Target, a BlaI/MecI/CopY family transcriptional regulator from Pseudomonadota: MFAEEDRETTARETVQRKVLECLNRFYAIETGMWGDPVSCLMIRTIIKGRIEGRLYDVSSLATYLDLSLATVHRKLKRIEERGYVERRREGRSVRLWPTARVEEILDLNFDQMIETLRRLYKGG

Starting design, a minibinder of 63 residues: MSIYFVLFFEKIEYIAYEFPKQIAEGRASIEDLKKAFRKLLEAAEKYLETGDFEQFKKDLEKI

Structure prediction before any mutation:
Amino acid sequence: MFAEEDRETTARETVQRKVLECLNRFYAIETGMWGDPVSCLMIRTIIKGRIEGRLYDVSSLATYLDLSLATVHRKLKRIEERGYVERRREGRSVRLWPTARVEEILDLNFDQMIETLRRLYKGG
Amino acid sequence: MSIYFVLFFEKIEYIAYEFPKQIAEGRASIEDLKKAFRKLLEAAEKYLETGDFEQFKKDLEKI
């Protein structure tokens, strides 16, 4: 028979493991959409900028993500070539905008993400 | 519309990383964490049924 603090620790660890499993499955789906984890992080951040009405440029994206400008330039070149991000002039700056292709890919995968969460929650 | 999956994803990360910190600091319980997970599922299921983005955003902000 476990002590009460051992049972509480075990229950906490079980919940934490289920949440981490869920998160890892979401990262796997996301990596399937965008490629590598850094690209995923960049695309998510650019989408967040659109949602919040505070579009990023290369410099602010690099600062926000704590990435070198060289890394951001290299990854953005690939992301733009895939058609996921485009540049839009906003006054004197060039801002990053997620394309309609990103929306299409997200639409194709969103149901799978919800179903993944549902299965993991119900399993535990 | 589906660009709002970013908000959903951010809540999953919050539950995975920030919520356990609150529990360790005595500011939340394991039951609170389970409730947050349930609310996330309910918000997502409602959004799949209705397509109501503004309600989805509001539901996620409450978690």

The site lay across helices of the target. Its hydrophobic surface included Val19, Leu23, Phe26, Leu106, Phe110, Met113, Ile114 and Leu117, accompanied by charged residues such as Glu30, Arg44, Lys48, Asp107, Asp111 and Arg118. The binder met it with a short N-terminal loop and two helices.

Each design was made by mutating the best one so far, called the baseline. All structures and changes in binding came from computational predictions of the interface, and none was measured.

## Design 1: F5D/A44I

The mutations F5D/A44I lowered predicted affinity. In the starting binder, Phe5 lay against the target's Leu106, Phe110 and Met113, and Ala44 against its Ile114. The mutant could not be placed reliably, so its contacts were unknown. A carboxylate would plausibly be costly among those nonpolar side chains, although the branched isoleucine may also have contributed.

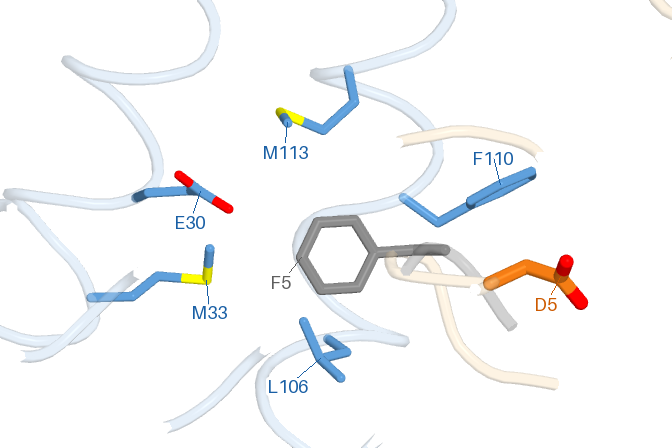
F5D, with the old side chain in gray, the new one in orange, and target residues including Leu106, Phe110 and Met113 in blue. In every panel, a dashed line is a polar contact in that particular model; a bond that most other predictions lack is treated as absent in the text.

## Design 2: F5Y/R38K

With F5Y/R38K, predicted affinity was higher, and this design became the baseline. The binder's Tyr5 kept the hydrophobic partners of phenylalanine, reached the target's Arg44, and formed hydrogen bonds to its Glu30 and Trp34. Tyrosine can suit such a boundary between nonpolar and polar surface. Binder Lys38 gave up the arginine's hydrogen bond to target Tyr121, and the effects of the two mutations were not separated.

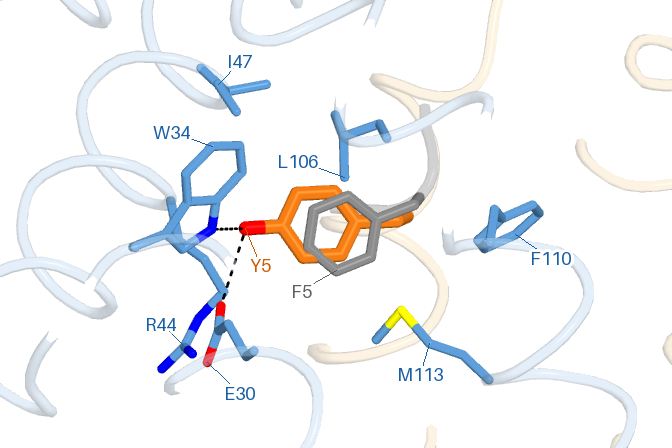
F5Y among target residues Glu30, Trp34, Arg44, Leu106 and Met113.

## Design 3: I12K/L41F/A44I

Combining I12K/L41F/A44I gave lower predicted affinity, and the baseline stood. The replaced side chains had all made hydrophobic contacts: Ile12 with the target's Val19 and Phe26, Leu41 with its Leu117 and Tyr121, and Ala44 with its Ile114. No dependable model of the new complex emerged. Burial of the lysine's charge was a possible cause, but A44I, shared with Design 1, was also suspect.

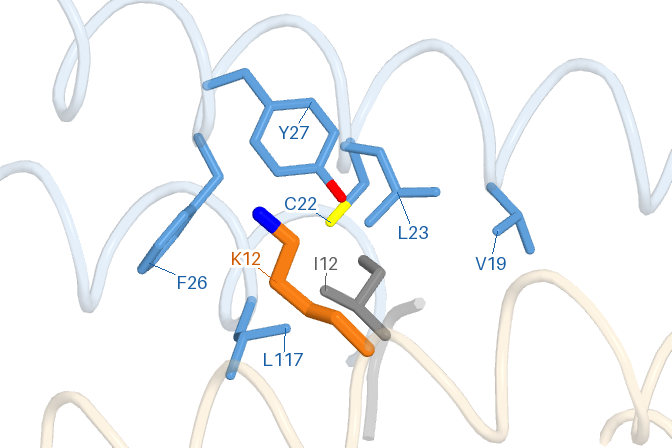
I12K beside target residues Val19, Cys22, Leu23 and Phe26.

## Design 4: Y17M/K34N

Y17M/K34N left predicted affinity about the same and was not carried forward. Binder Tyr17 had rested on the target's Leu20 and Leu23, whereas methionine only grazed Leu23. Binder Asn34 exchanged the lysine's contact with target Val15 for a marginal one with Tyr121. The surrendered contacts apparently contributed little.

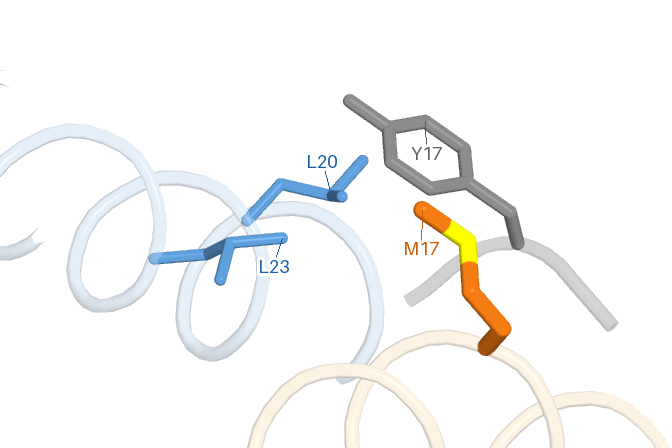
Y17M next to target residues Leu20 and Leu23.

## Design 5: Y5D/F9K

After Y5D/F9K, predicted affinity was far lower, and the pair was discarded. Besides the hydrogen-bonding Tyr5, the binder lost Phe9, which had contacted the target's Phe26, Tyr27, Glu30, Arg44 and Met113. The new arrangement was too uncertain to interpret. Replacing neighboring aromatic rings with charges probably removed much of the first helix's nonpolar packing and added a cost of desolvation.

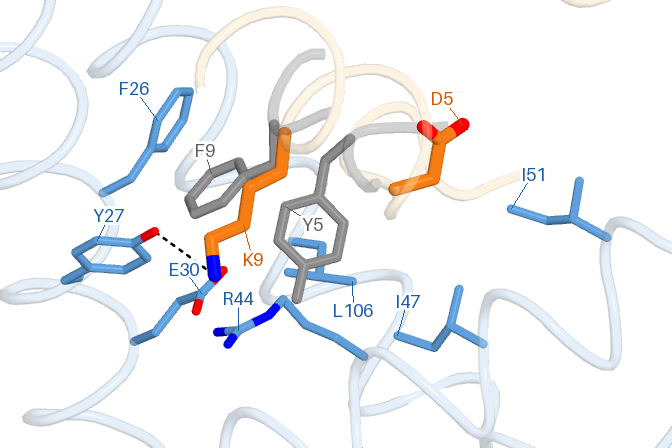
Y5D/F9K with target residues Phe26, Tyr27, Glu30, Arg44 and Leu106.

## Design 6: Y5F/I15L/A44G

The mutations Y5F/I15L/A44G made no appreciable difference to predicted affinity, so the baseline was retained. Binder Phe5 still touched target Leu106 and Met113 but lacked the hydrogen bonds to Glu30 and Trp34. The binder's Leu15 and Gly44 made only glancing contacts, while its Leu48 gained target Phe110. This suggested that the ring at position 5 mattered more than the hydroxyl, and cautioned against crediting Design 2 to hydrogen bonding alone.

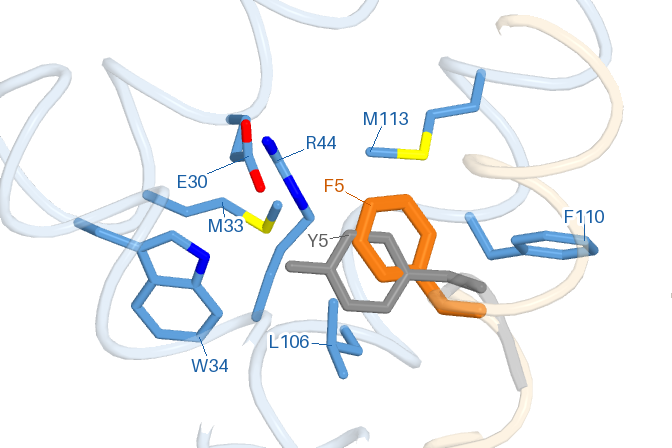
Y5F near target residues Glu30, Trp34, Leu106 and Met113.

## Design 7: L33Y/L48K

L33Y/L48K produced a far higher predicted affinity and became the baseline. Binder Tyr33 kept the leucine's contact with target Val15 and extended to Lys18 and Val19. Binder Lys48 preserved contact with target Ile114, added Phe110 and formed a salt bridge with Asp111. Lysine suits such an edge, since its methylenes can cover nonpolar surface while its amine meets a carboxylate.

The binder's Tyr4 also moved from target Ile51 to Leu106 and Phe110, hydrogen bonding to the Leu106 backbone. Either mutation, or this accompanying rearrangement, could have supplied the gain.

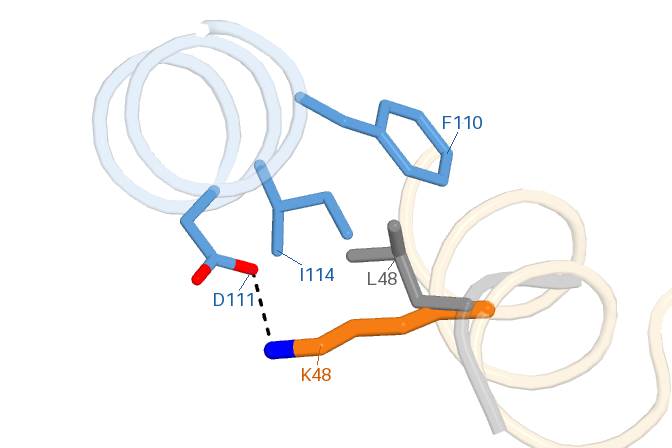
L48K with target residues Phe110, Asp111 and Ile114, the old binder superimposed on the new pose.

## Design 8: I3E/I30V

With I3E/I30V, predicted affinity rose, and both mutations were kept. In the binder's loop, Ile3 had touched target Ile51, whereas Glu3 had no consistent partner. Binder Val30 stayed against target Ala11 and Val15 but lost Thr14. These losses did not explain the gain, although a new hydrogen bond from binder Tyr33 to the backbone of target Val19 may have helped.

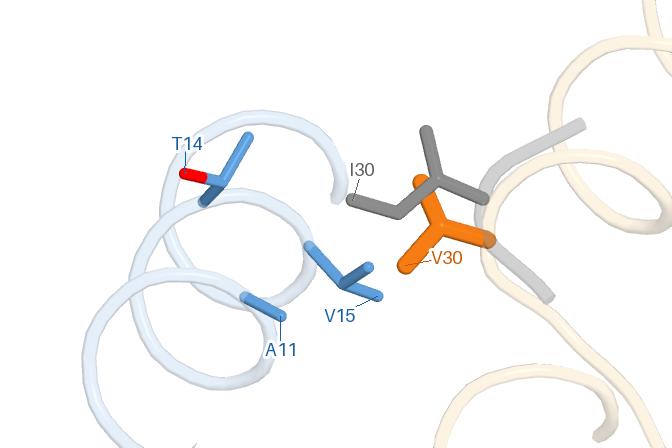
I30V beside target residues Ala11, Thr14 and Val15.

## Design 9: F9M/I23V/F37I

The combination F9M/I23V/F37I raised predicted affinity and replaced the baseline. Binder Met9 retained the ring's contacts with target Phe26, Tyr27, Glu30 and Arg44, while target Met113 now met binder Tyr5 instead. The binder's Val23 added target Ala11 and Arg12 to Val15, and its Ile37 traded target Cys22 for Tyr121 while remaining on Leu117. Smaller side chains that were still hydrophobic may have let the helices settle more favorably, though no single mutation could be credited.

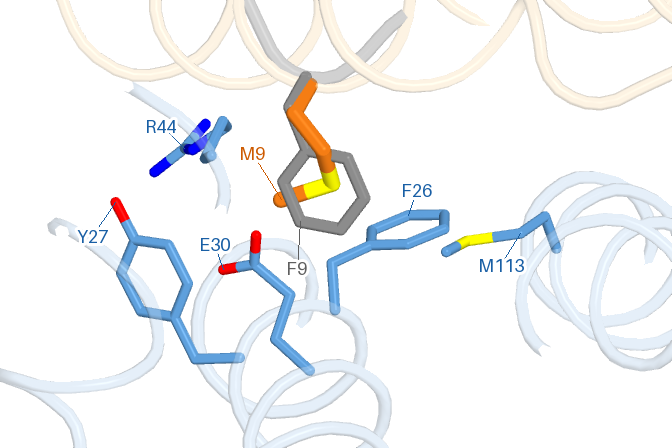
F9M among target residues Phe26, Tyr27, Glu30, Arg44 and Met113.

## Design 10: I12W/L41R

For I12W/L41R, predicted affinity was lower, and neither mutation was adopted. Binder Ile12 had contacted target Cys22 and Phe26, and tryptophan additionally reached Val19, Leu23, Leu117 and Leu120. Binder Arg41 kept the leucine's target partners, Leu117 and Arg118. Broader contact was therefore no guarantee of improvement: the indole may have crowded the interface, or the new arginine may have been repelled by target Arg118.

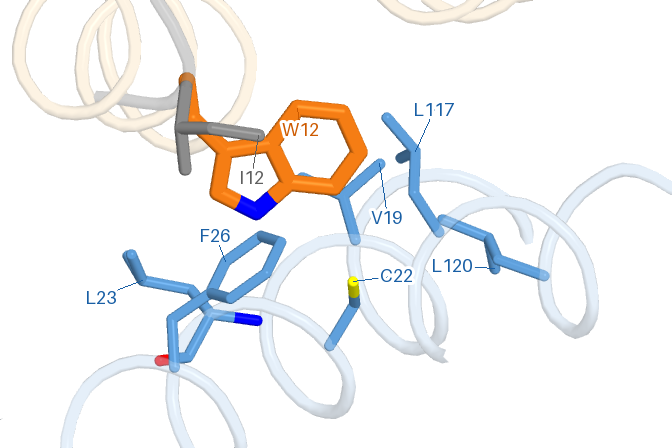
I12W with target residues Val19, Cys22, Leu23, Phe26, Leu117 and Leu120.

## Design 11: Y4K/M9Q

Y4K/M9Q reduced predicted affinity and was set aside. Binder Lys4 formed a salt bridge with target Asp107 and still touched Phe110, but lost the tyrosine's backbone hydrogen bond and its packing against Leu106 and Met113. Binder Gln9 hydrogen bonded to target Arg44 while withdrawing from Phe26, Tyr27 and Glu30. The new polar interactions seemingly did not repay the lost packing.

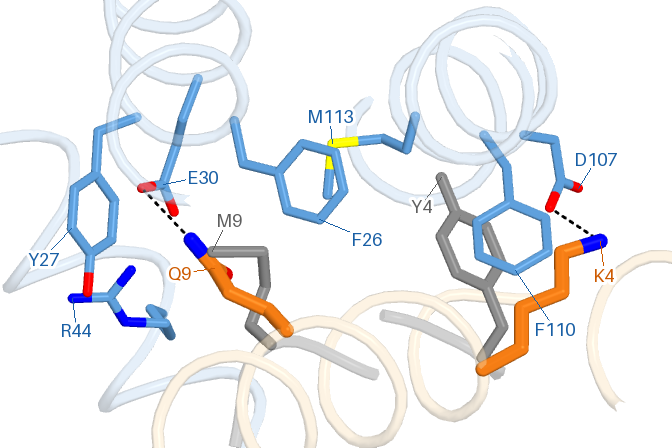
Y4K/M9Q near target residues Phe26, Tyr27, Arg44, Asp107 and Phe110.

## Design 12: S2A/I12L

S2A/I12L had a lower predicted affinity than the baseline, which stayed in place. Binder Ser2 had lain against target Glu103 and Leu106, with a backbone hydrogen bond to Asp107. Alanine bonded through its backbone to Glu103 instead and touched target Ile47. Binder Leu12 kept target Phe26 but exchanged Cys22 for Leu23. Either the shifted loop or the altered shape at position 12 could have been responsible.

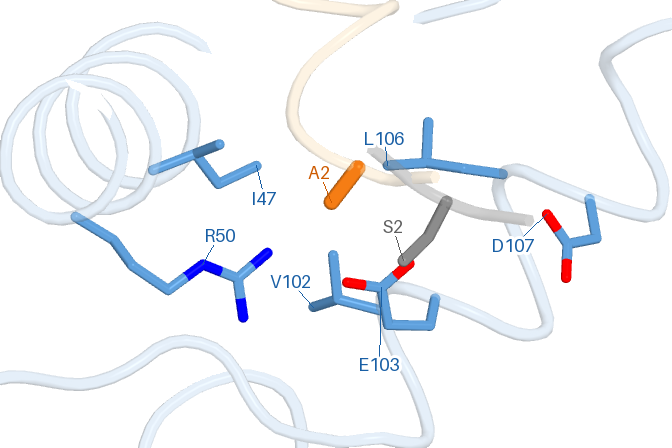
S2A beside target residues Ile47, Glu103, Leu106 and Asp107.

## Design 13: M1S/A44M

With M1S/A44M, predicted affinity was essentially unchanged, as was the baseline. Binder Ser1 preserved the backbone hydrogen bond to target Asp107 without the methionine's contact with Phe110. Binder Met44 met target Phe110 and Ile114, just as alanine had. Position 44 thus appeared to tolerate a longer side chain, so any difficulty with isoleucine there more likely arose from branching than from size.

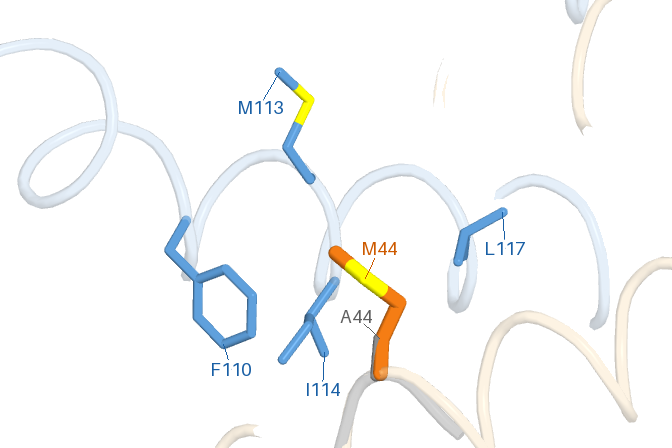
A44M with target residues Phe110, Met113, Ile114 and Leu117.

## Design 14: S2N/Y5W/L40S

On introducing S2N/Y5W/L40S, predicted affinity fell, and the design was dropped. Binder Asn2 lost the backbone hydrogen bond to target Asp107 and scarcely reached Glu103. Binder Trp5 still bonded to target Glu30 and gained Ile29, but lost Trp34, Arg44 and Ile47. Binder Ser40 remained against target Leu117, though serine offers less nonpolar surface than leucine. Each change was a plausible contributor.

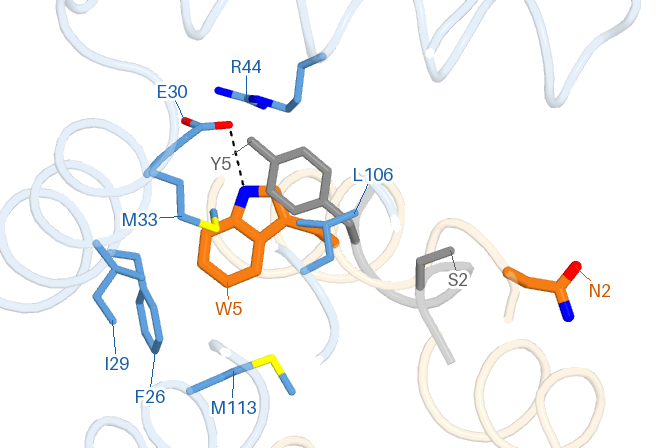
S2N/Y5W with target residues Ile29, Glu30, Met33, Leu106 and Met113.

## Design 15: S2N/Y5D/Y33L

The mutations S2N/Y5D/Y33L led to lower predicted affinity and were not kept. Binder Asp5 touched target Arg44 and Leu106, but put a negative charge near Glu30, where tyrosine had made a hydrogen bond. The binder's Asn2 held only faint contacts, and its Leu33 met target Val15 in place of Lys18 and Val19. Repulsion and lost aromatic packing were likely causes, consistent with the earlier designs containing Asp5.

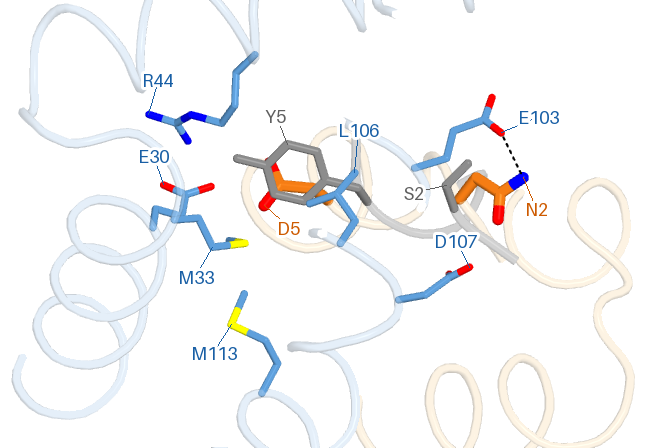
S2N/Y5D near target residues Glu30, Arg44, Glu103, Leu106 and Asp107.

## Design 16: S2A/I12G

With S2A/I12G, predicted affinity was lower, and the baseline remained. The backbone hydrogen bond of binder residue 2 again switched from target Asp107 to Glu103. Binder Gly12 lost the isoleucine's packing against target Cys22 and Phe26, merely brushing Val19 and Leu23. Glycine may have left a gap and weakened the helix, but S2A, shared with Design 12, could also have accounted for the decline.

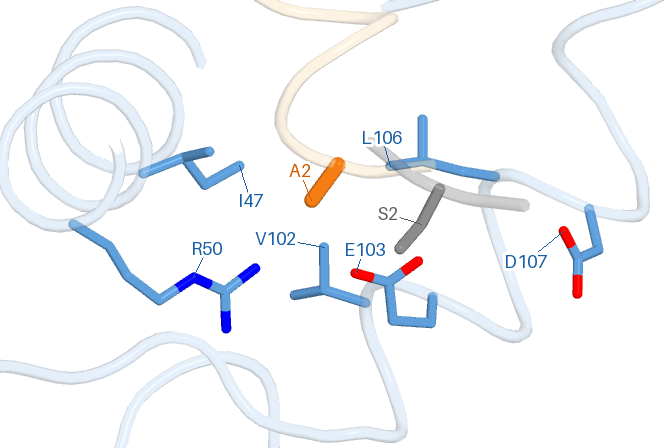
S2A among target residues Ile47, Arg50, Glu103, Leu106 and Asp107.

## What the target favored

The best design overall was Design 9: MSEYYVLFMEKIEYIAYEFPKQVAEGRASVEDYKKAIKKLLEAAEKYKETGDFEQFKKDLEKI

It carried I3E/F5Y/F9M/I23V/I30V/L33Y/F37I/R38K/L48K. Its interface was modelled with confidence, and its predicted affinity was far higher than that of the starting design.

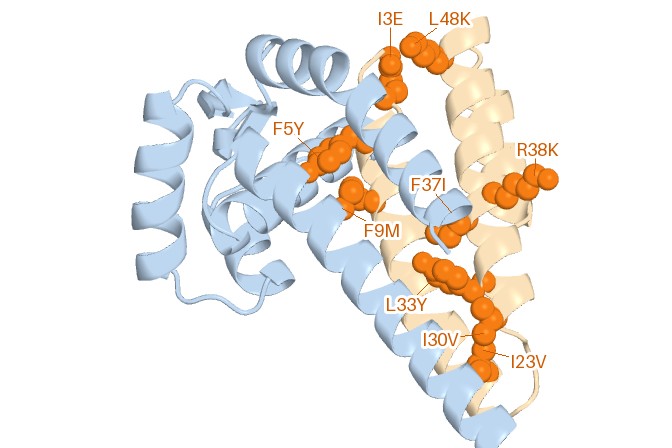
The final complex, with the target in pale blue, the binder in pale orange, and side chains that differ from the start as orange spheres.

On the binder's first helix, the predictions favored aromatic residues at positions 4 and 5: tyrosine against the target's Leu106, Phe110 and Met113, followed by tyrosine or perhaps phenylalanine near its Glu30 and Trp34. They favored hydrophobic side chains of moderate size, Met9 and Ile12, against target Phe26. The binder's Phe8 shared that surface, while its Glu10, Glu13 and Glu45 paired with target Lys48, Arg44 and Arg118, respectively, although these positions were never varied.

On the second helix, the largest predicted gain came with Tyr33, facing target Lys18 and Val19, together with Lys48, which joined nonpolar contact to a salt bridge with target Asp111. Aliphatic residues at binder positions 23, 30, 37, 40 and 41 covered the target around Val15 and Leu117.

The predictions disfavored designs with aspartate at binder position 5, lysine or glutamine at 9, isoleucine at 44, or any tested replacement of Ser2 or Ile12. Because mutations always came in groups, these preferences remained inferences. Overall, the models favored a closely fitted hydrophobic face, with polar interactions that supplemented its packing without displacing it.